The target was sporulation protein YqfC from the Terrabacteria group.

Target sequence: MLNVIDNALRDKNYYVCLYDNCVYIYNYEVIISFGKSSIALKACDKKICISGNDLKIKKLMTKELLIEGDIKSVKYE

Starting antibody Fv, with heavy (HC) and light (LC) chains each numbered sequentially: VH: EVQLQQSGPELVKPGASVKMSCKASGYTFTDHLMHWVKQKPGQGLEWIGFIIPQSDLAKYNEKFKGKATLTSDKSSSTAYMELSSLTSKDSAVYYCARLRDDNDILDYWGQGTTLTVSS VL: DVLMTQTPLSLPVSLGDQASISCRSSQSLSSRNYGNQLEWYLQKPGQSPKLLIYKVDKLYSGVPDRFSGSGSGTDFTLKISRVEAEDLGVYYCFQREYYPYTFGGGTKLEIK

Backbone model:
Amino acid sequence: MLNVIDNALRDKNYYVCLYDNCVYIYNYEVIISFGKSSIALKACDKKICISGNDLKIKKLMTKELLIEGDIKSVKYE
Amino acid sequence: EVQLQQSGPELVKPGASVKMSCKASGYTFTDHLMHWVKQKPGQGLEWIGFIIPQSDLAKYNEKFKGKATLTSDKSSSTAYMELSSLTSKDSAVYYCARLRDDNDILDYWGQGTTLTVSS
Amino acid sequence: DVLMTQTPLSLPVSLGDQASISCRSSQSLSSRNYGNQLEWYLQKPGQSPKLLIYKVDKLYSGVPDRFSGSGSGTDFTLKISRVEAEDLGVYYCFQREYYPYTFGGGTKLEIK
């Protein structure tokens, strides 16, 4: 059973939201690497790689990360 | 030739603030994170935080929140650290160091800025 | 915070000796999906730190192959197969697996 609202309200897991020109990550742990074409981070003991063009970190908060740019892929590694 | 040139030594009074600089050359300043590290005389190293020059956003070690403020100026390829409400505990050498864009290492370090806080 | 404990604090050696420096973390630095974010730095007197080894065992460009790193989980070792005068100074381990990033307390390699 999927319950997106329950997960968002309880903050028990990370999640990644992909929009037209940005990626929002909730509950990231560490930014592993940073570059204009790729940003990698750790969440829930996994490496998540965001690839694209002209990537920049627009918001950086304790548990929240907003990446803007021309997003090409989001994948686990 | 990647170079990080830090500003010169500072001698300041308790209670004051200081702003030191780290000027980058030999690479695209906005493509890399800039980290700051504190070293007290005869003691080890402490990570302060990093600045993202592209967006002028910073992440801090909780120990340094309220003490350190990290900023940058893209047009001059310069990162800045301001230390406020100085005490003798802030007397140290402060380093800037670049994070390599395709990996997770601090591959180039500045020469250090010595801060002395004395009455 | 992840506490990084280095032993010994001081390591007196003769030139040509093998040296071994230990670093222990208070939490595992292992990840299922990528290597350990554990680095070794050398700081010579009057200089800034210089990277020697990253991801536990990878030599940084220009570092002599007499340096080697090993370990996993919470236990990590830096070895120098034959100590030279240019190797003297303070060695620090550094973890970047968790915020805040933390250094070990340092190990001074010196002539006995």

All structures and binding outcomes described here were computed, and none was measured.

The first step, HC L33W + HC F50Y, scored below the starting design. HC Leu33 had rested against target Phe34, and HC Phe50 against target Leu60, but the variant could not be placed reliably on the target. These hydrophobic contacts may have had little room for larger side chains, although the two replacements were not separated. The starting sequence remained the working design.

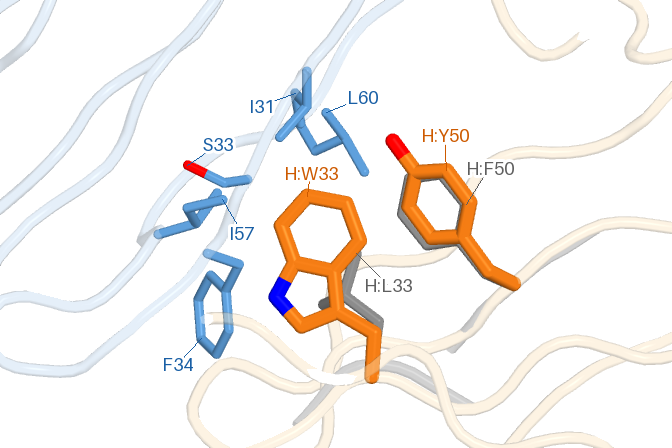
HC L33W + HC F50Y overlaid on the earlier pose near target Phe34, Ile57 and Leu60, with old side chains in gray, new ones in orange and target residues in blue. Here and below, any dashes link polar atoms that lie close in one sampled model; only those that persist from model to model count as bonds in the text.

HC D31Y + HC H32M left predicted binding essentially unchanged. HC Tyr31 lay against target Lys36 as the aspartate had, and HC Met32, like the histidine, only grazed target Phe34. Contacts appeared elsewhere, including a hydrogen bond from LC Ser31 to the backbone of target Asp45, but they brought no net benefit, and the pair was not kept.

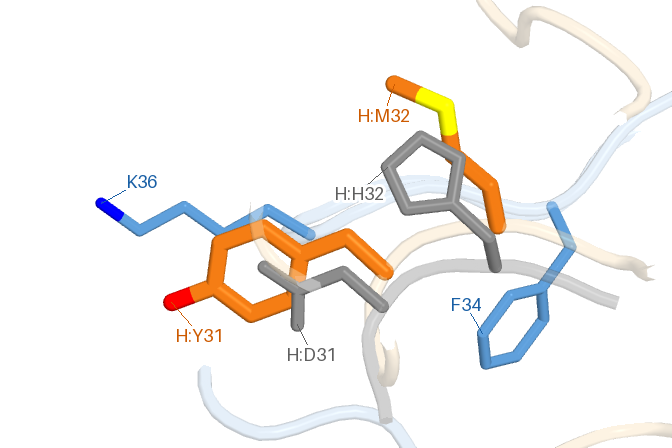
HC D31Y + HC H32M beside target Phe34 and Lys36.

For HC L33F + LC R32Y, the predicted effect was negative. The step put an aromatic ring in place of the leucine next to target Phe34 and removed the LC arginine that had formed a salt bridge with target Asp45. No dependable pose emerged, so crowding and loss of the charge pair both remained possible causes. Both replacements were dropped.

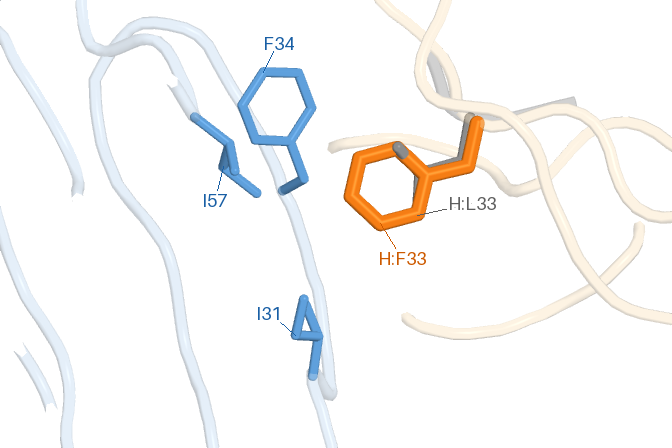
HC L33F with target Ile31, Phe34 and Ile57.

The single replacement LC Y34W underperformed in silico and was discarded. LC Tyr34 had packed against target Ile32 and Lys47, whereas the tryptophan variant had no well-defined binding mode. Aromatic character alone was apparently insufficient here, and the smaller ring or the hydroxyl of tyrosine may have suited this partly polar surface better.

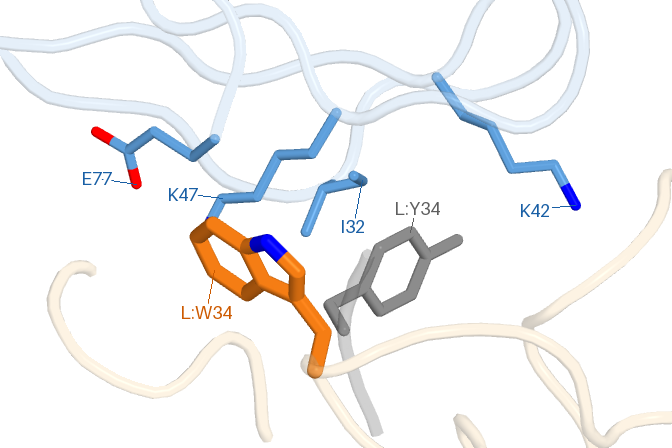
LC Y34W superimposed on the earlier pose, near target Ile32, Lys42, Lys47 and Glu77.

HC S55N was predicted to impair binding. HC Ser55 had made a hydrogen bond to the backbone of target Ile57, in a strand. Asparagine can also form such bonds, but its longer side chain may not have fitted so close to the main chain. The variant's pose was too uncertain to confirm this, and serine was retained.

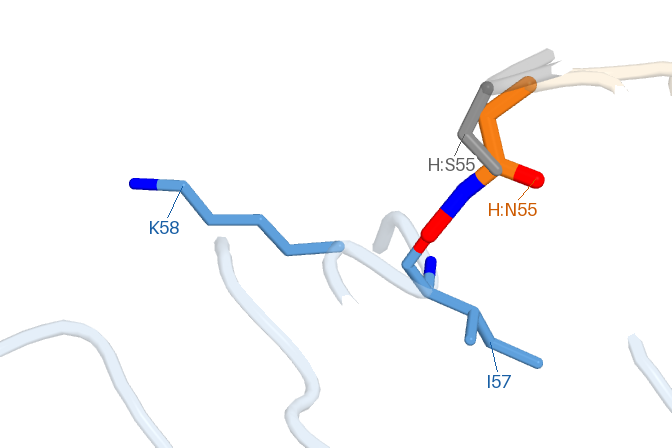
HC S55N next to target Ile57 and Lys58.

HC S55L + HC D101M produced a large predicted loss and was rejected. A leucine side chain could not reproduce the serine's hydrogen bond to target Ile57, while HC Asp101 had made only marginal contact with target Phe34 and Gly35. The preceding step made HC position 55 a plausible source of the loss, but no reliable complex was obtained, and the methionine could also have contributed.

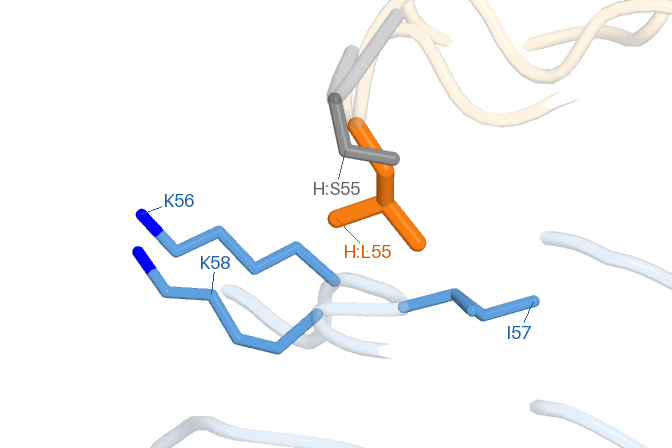
HC S55L laid onto the earlier pose, with target Lys56, Ile57 and Lys58.

The next step, HC I105A + LC Y98R, scored about level with the working design. Neither residue at HC position 105 touched the target consistently. LC Tyr98 had skimmed target Val30 and Lys42, and the arginine brought a like charge close to that lysine. The salt bridge between LC Arg32 and target Asp45 disappeared, while LC Gln37 gained contact with target Ile32. These changes may have offset one another, and the pair was not adopted.

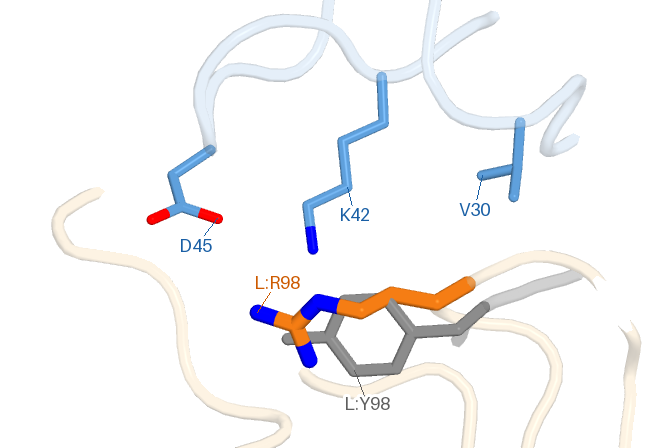
LC Y98R with target Val30, Lys42 and Asp45.

HC I52V + LC Y98K outperformed the working design in silico and took its place. HC Val52 preserved the isoleucine's packing against target Phe34 and Ile57 with a smaller branched side chain, and LC Lys98 only brushed target Val30. The backbone hydrogen bond between LC Glu97 and target Lys42 was lost, as was the packing of LC Tyr101 against target Val30. The contacts did not explain the gain, and neither replacement could be credited alone.

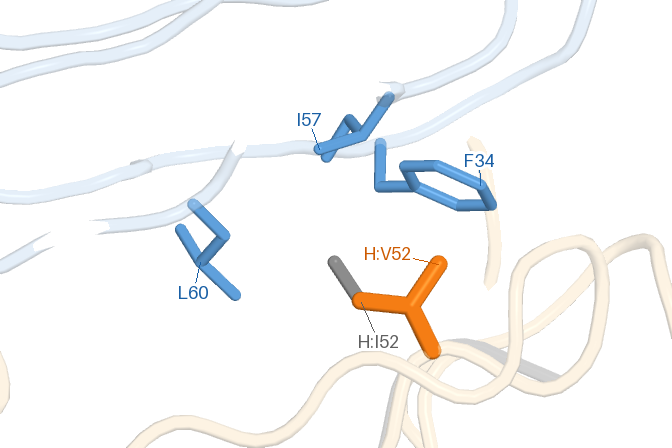
HC I52V among target Phe34, Ile57 and Leu60.

On this background, HC L99N gave a predicted gain and was carried forward. The leucine had scarcely reached target Phe34, whereas the asparagine formed a hydrogen bond to its backbone. HC Asp104 also exchanged its packing against target Ile32 for a backbone-to-backbone hydrogen bond with that residue. An amide probably suited the accessible main chain of this target strand better than a hydrocarbon did.

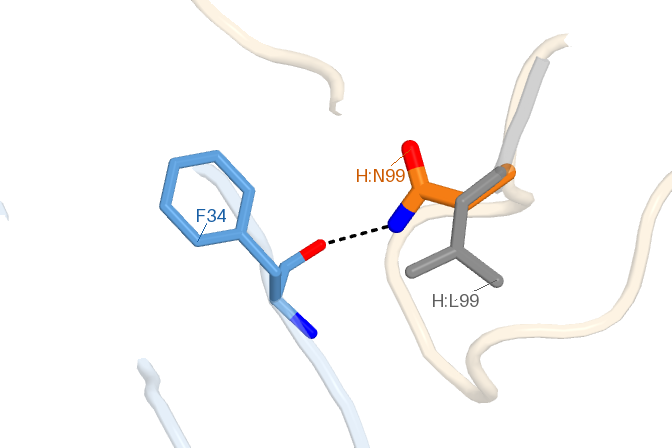
HC L99N beside target Phe34.

The predicted effect of HC S55D + LC S31P was negative. HC Asp55 formed a salt bridge with target Lys58 but gave up the hydrogen bond to target Ile57. Its neighbor HC Gln54 lost both its packing against target Phe34 and its hydrogen bonds to the backbone of target Leu55 and Ile57. LC Pro31, like the serine, had only slight contact with target Asp45. The new charge pair seemingly did not compensate for the disruption along the strand, and the working design stood.

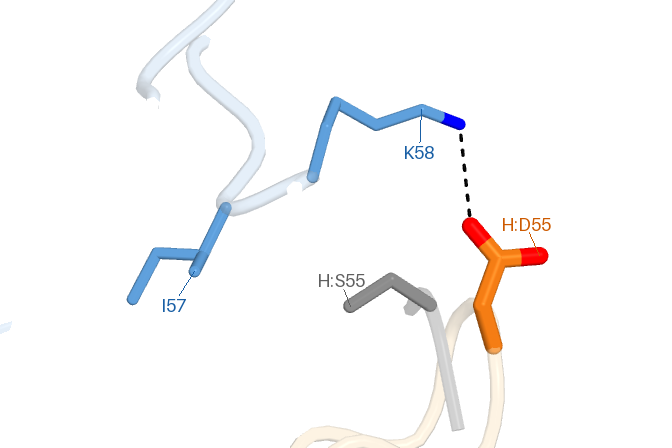
HC S55D with target Ile57 and Lys58.

HC Q54R + LC S31R scored far below the working design and was set aside. HC Arg54 still bonded to the backbone of target Leu55 and lay against target Lys56, but it lacked the glutamine's hydrogen bond to target Ile57 and its contact with target Phe34. LC Arg31 found no stable partner, even though the serine had been near target Asp45. A glutamine amide can both donate and accept hydrogen bonds, whereas the arginine side chain only donates, which may account for part of the loss.

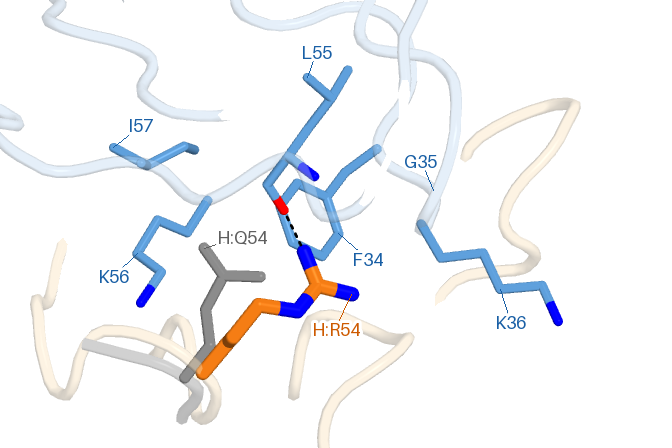
HC Q54R near target Phe34, Leu55, Lys56 and Ile57.

Tested alone, HC S55D underperformed in silico and was not kept. This time the aspartate only skirted target Lys56, Ile57 and Lys58, and HC Gln54 again lost its backbone hydrogen bonds and its contact with target Phe34. A new salt bridge between HC Asp31 and target Lys36 and restored packing of LC Tyr101 against target Val30 did not make up the difference. The aspartate was thus sufficient to disturb its neighbor without the LC proline.

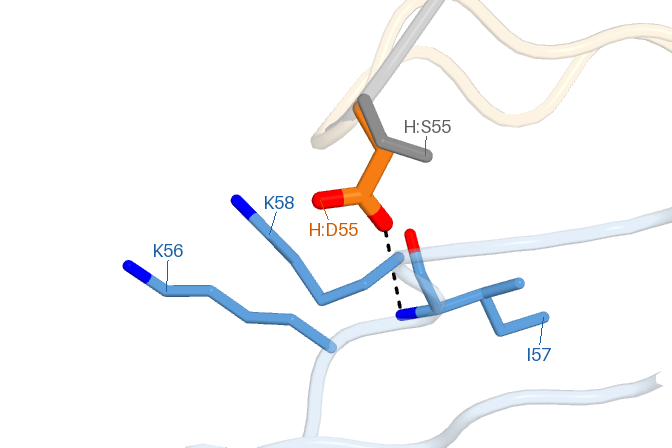
HC S55D alongside target Lys56, Ile57 and Lys58.

The charge reversal LC R96E led to a predicted loss, so arginine stayed. LC Arg96 had lightly touched target Val30 and Ile32, and the glutamate kept only the former contact. The hydrogen bond from HC Asn99 to target Phe34 also disappeared. With so little direct contact at stake, the effect may have been indirect, through the arrangement of neighboring binder loops.

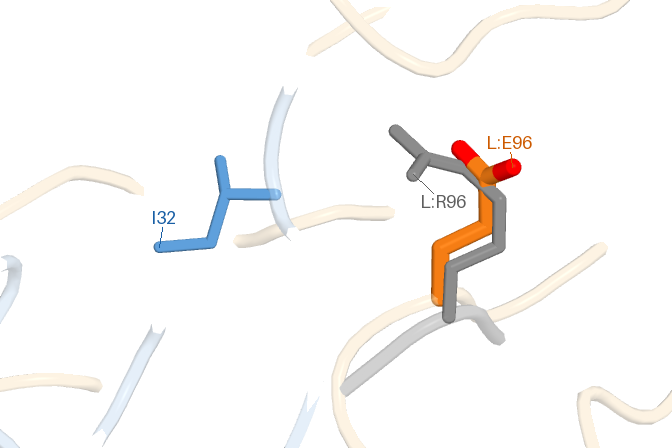
LC R96E beside target Ile32.

HC V52A scored below the working design. In that design HC Val52 packed against target Ile57, while alanine made no persistent contact, and HC Gln54 lost its hydrogen bond to the same target residue. A methyl group was probably too small to reach the hydrophobic surface and support the loop. Valine was retained.

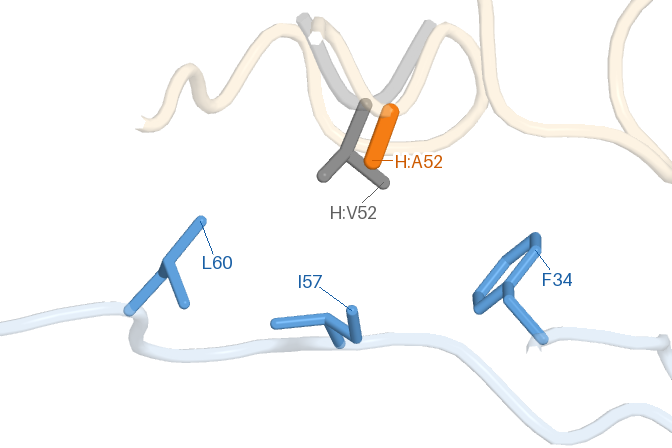
HC V52A with target Phe34, Ile57 and Leu60.

HC T30F + HC D104G was predicted to improve binding, and both replacements entered the working design. HC Phe30 made only glancing contact with target Phe34, as the threonine had. HC Gly104 sat loosely by target Ile32 and Ser33 without the earlier backbone-to-backbone hydrogen bond, and HC Asn99 lost its bond to target Phe34. The contacts offered no explanation for the gain. Greater loop freedom or removal of a charge might have helped, but neither replacement was tested separately.

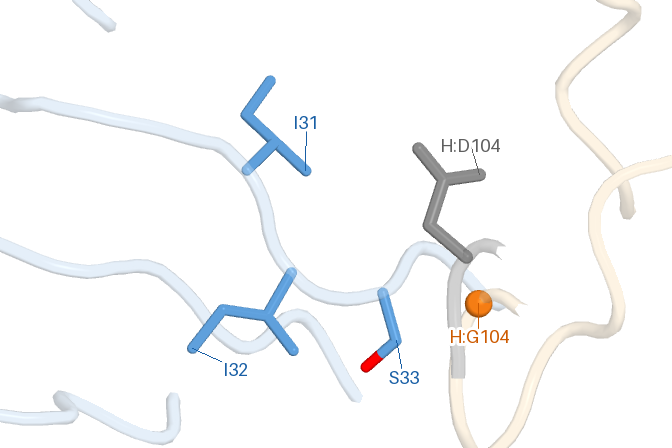
HC D104G near target Ile31, Ile32 and Ser33.

HC D101N scored above the working design and was kept. The aspartate had made only faint contacts with target Ser33, Phe34, Gly35 and Ser38. The asparagine formed a hydrogen bond to the backbone of target Phe34 and settled against target Gly35. The two side chains are similar in size, so the benefit probably came from exchanging a charged carboxylate for a neutral amide able to donate a hydrogen bond.

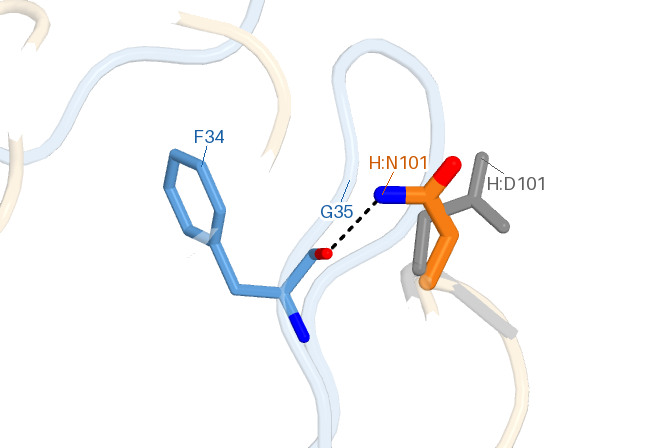
HC D101N with target Phe34 and Gly35.

The best design overall carried HC T30F + HC I52V + HC L99N + HC D101N + HC D104G + LC Y98K. It far outperformed the starting design in silico, and its interface was predicted with confidence.

Final sequence: VH: EVQLQQSGPELVKPGASVKMSCKASGYTFFDHLMHWVKQKPGQGLEWIGFIVPQSDLAKYNEKFKGKATLTSDKSSSTAYMELSSLTSKDSAVYYCARNRNDNGILDYWGQGTTLTVSS VL: DVLMTQTPLSLPVSLGDQASISCRSSQSLSSRNYGNQLEWYLQKPGQSPKLLIYKVDKLYSGVPDRFSGSGSGTDFTLKISRVEAEDLGVYYCFQREKYPYTFGGGTKLEIK

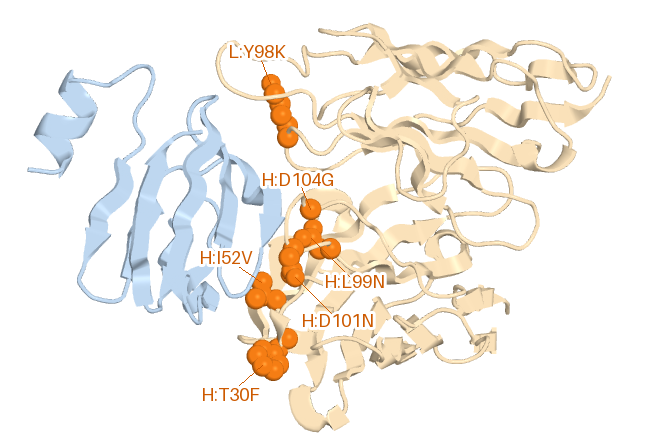
The whole final complex, with the target in pale blue, the binder in pale orange and side chains that differ from the start as orange spheres.

Taken together, the predictions favored a binder that met the target's backbone with neutral polar side chains and flanked them with well-fitted hydrophobic ones. Along target residues 55 to 60, HC Gln54 and HC Ser55 supplied the hydrogen bonds, while HC Phe50, HC Val52 and HC Leu57 provided the packing. At target Phe34, HC Leu33 made the hydrophobic contact and HC Asn101 bonded to the backbone. Asparagine was also favored over leucine at HC position 99, although its hydrogen bond did not persist. HC Asp31 against target Lys36 and a hydrogen bond from HC Lys59 to target Tyr28 completed the HC contacts.

The LC covered target residues 29 to 32, mainly with tyrosines. LC Tyr34 lay against target Ile32 and Lys47, and LC Tyr99 against target Glu29 and Val30. LC Tyr99 and LC Tyr101 bonded to the backbone of target Ile31, and LC Arg96 to that of target Ile32. LC Glu97 kept its salt bridge with target Lys42, whereas the one from LC Arg32 to target Asp45 was absent from the final interface.

Single replacements indicated that the predictions disfavored asparagine or aspartate in place of the small hydroxyl side chain at HC position 55, alanine at HC position 52, tryptophan at LC position 34 and glutamate at LC position 96. Larger aromatics at HC positions 33 and 50, arginine at HC position 54 and leucine at HC position 55 also appeared unfavorable, though only in paired replacements. Preserving the hydrogen bonds to the backbone of target Leu55 and Ile57 was favored over gaining a salt bridge at their expense.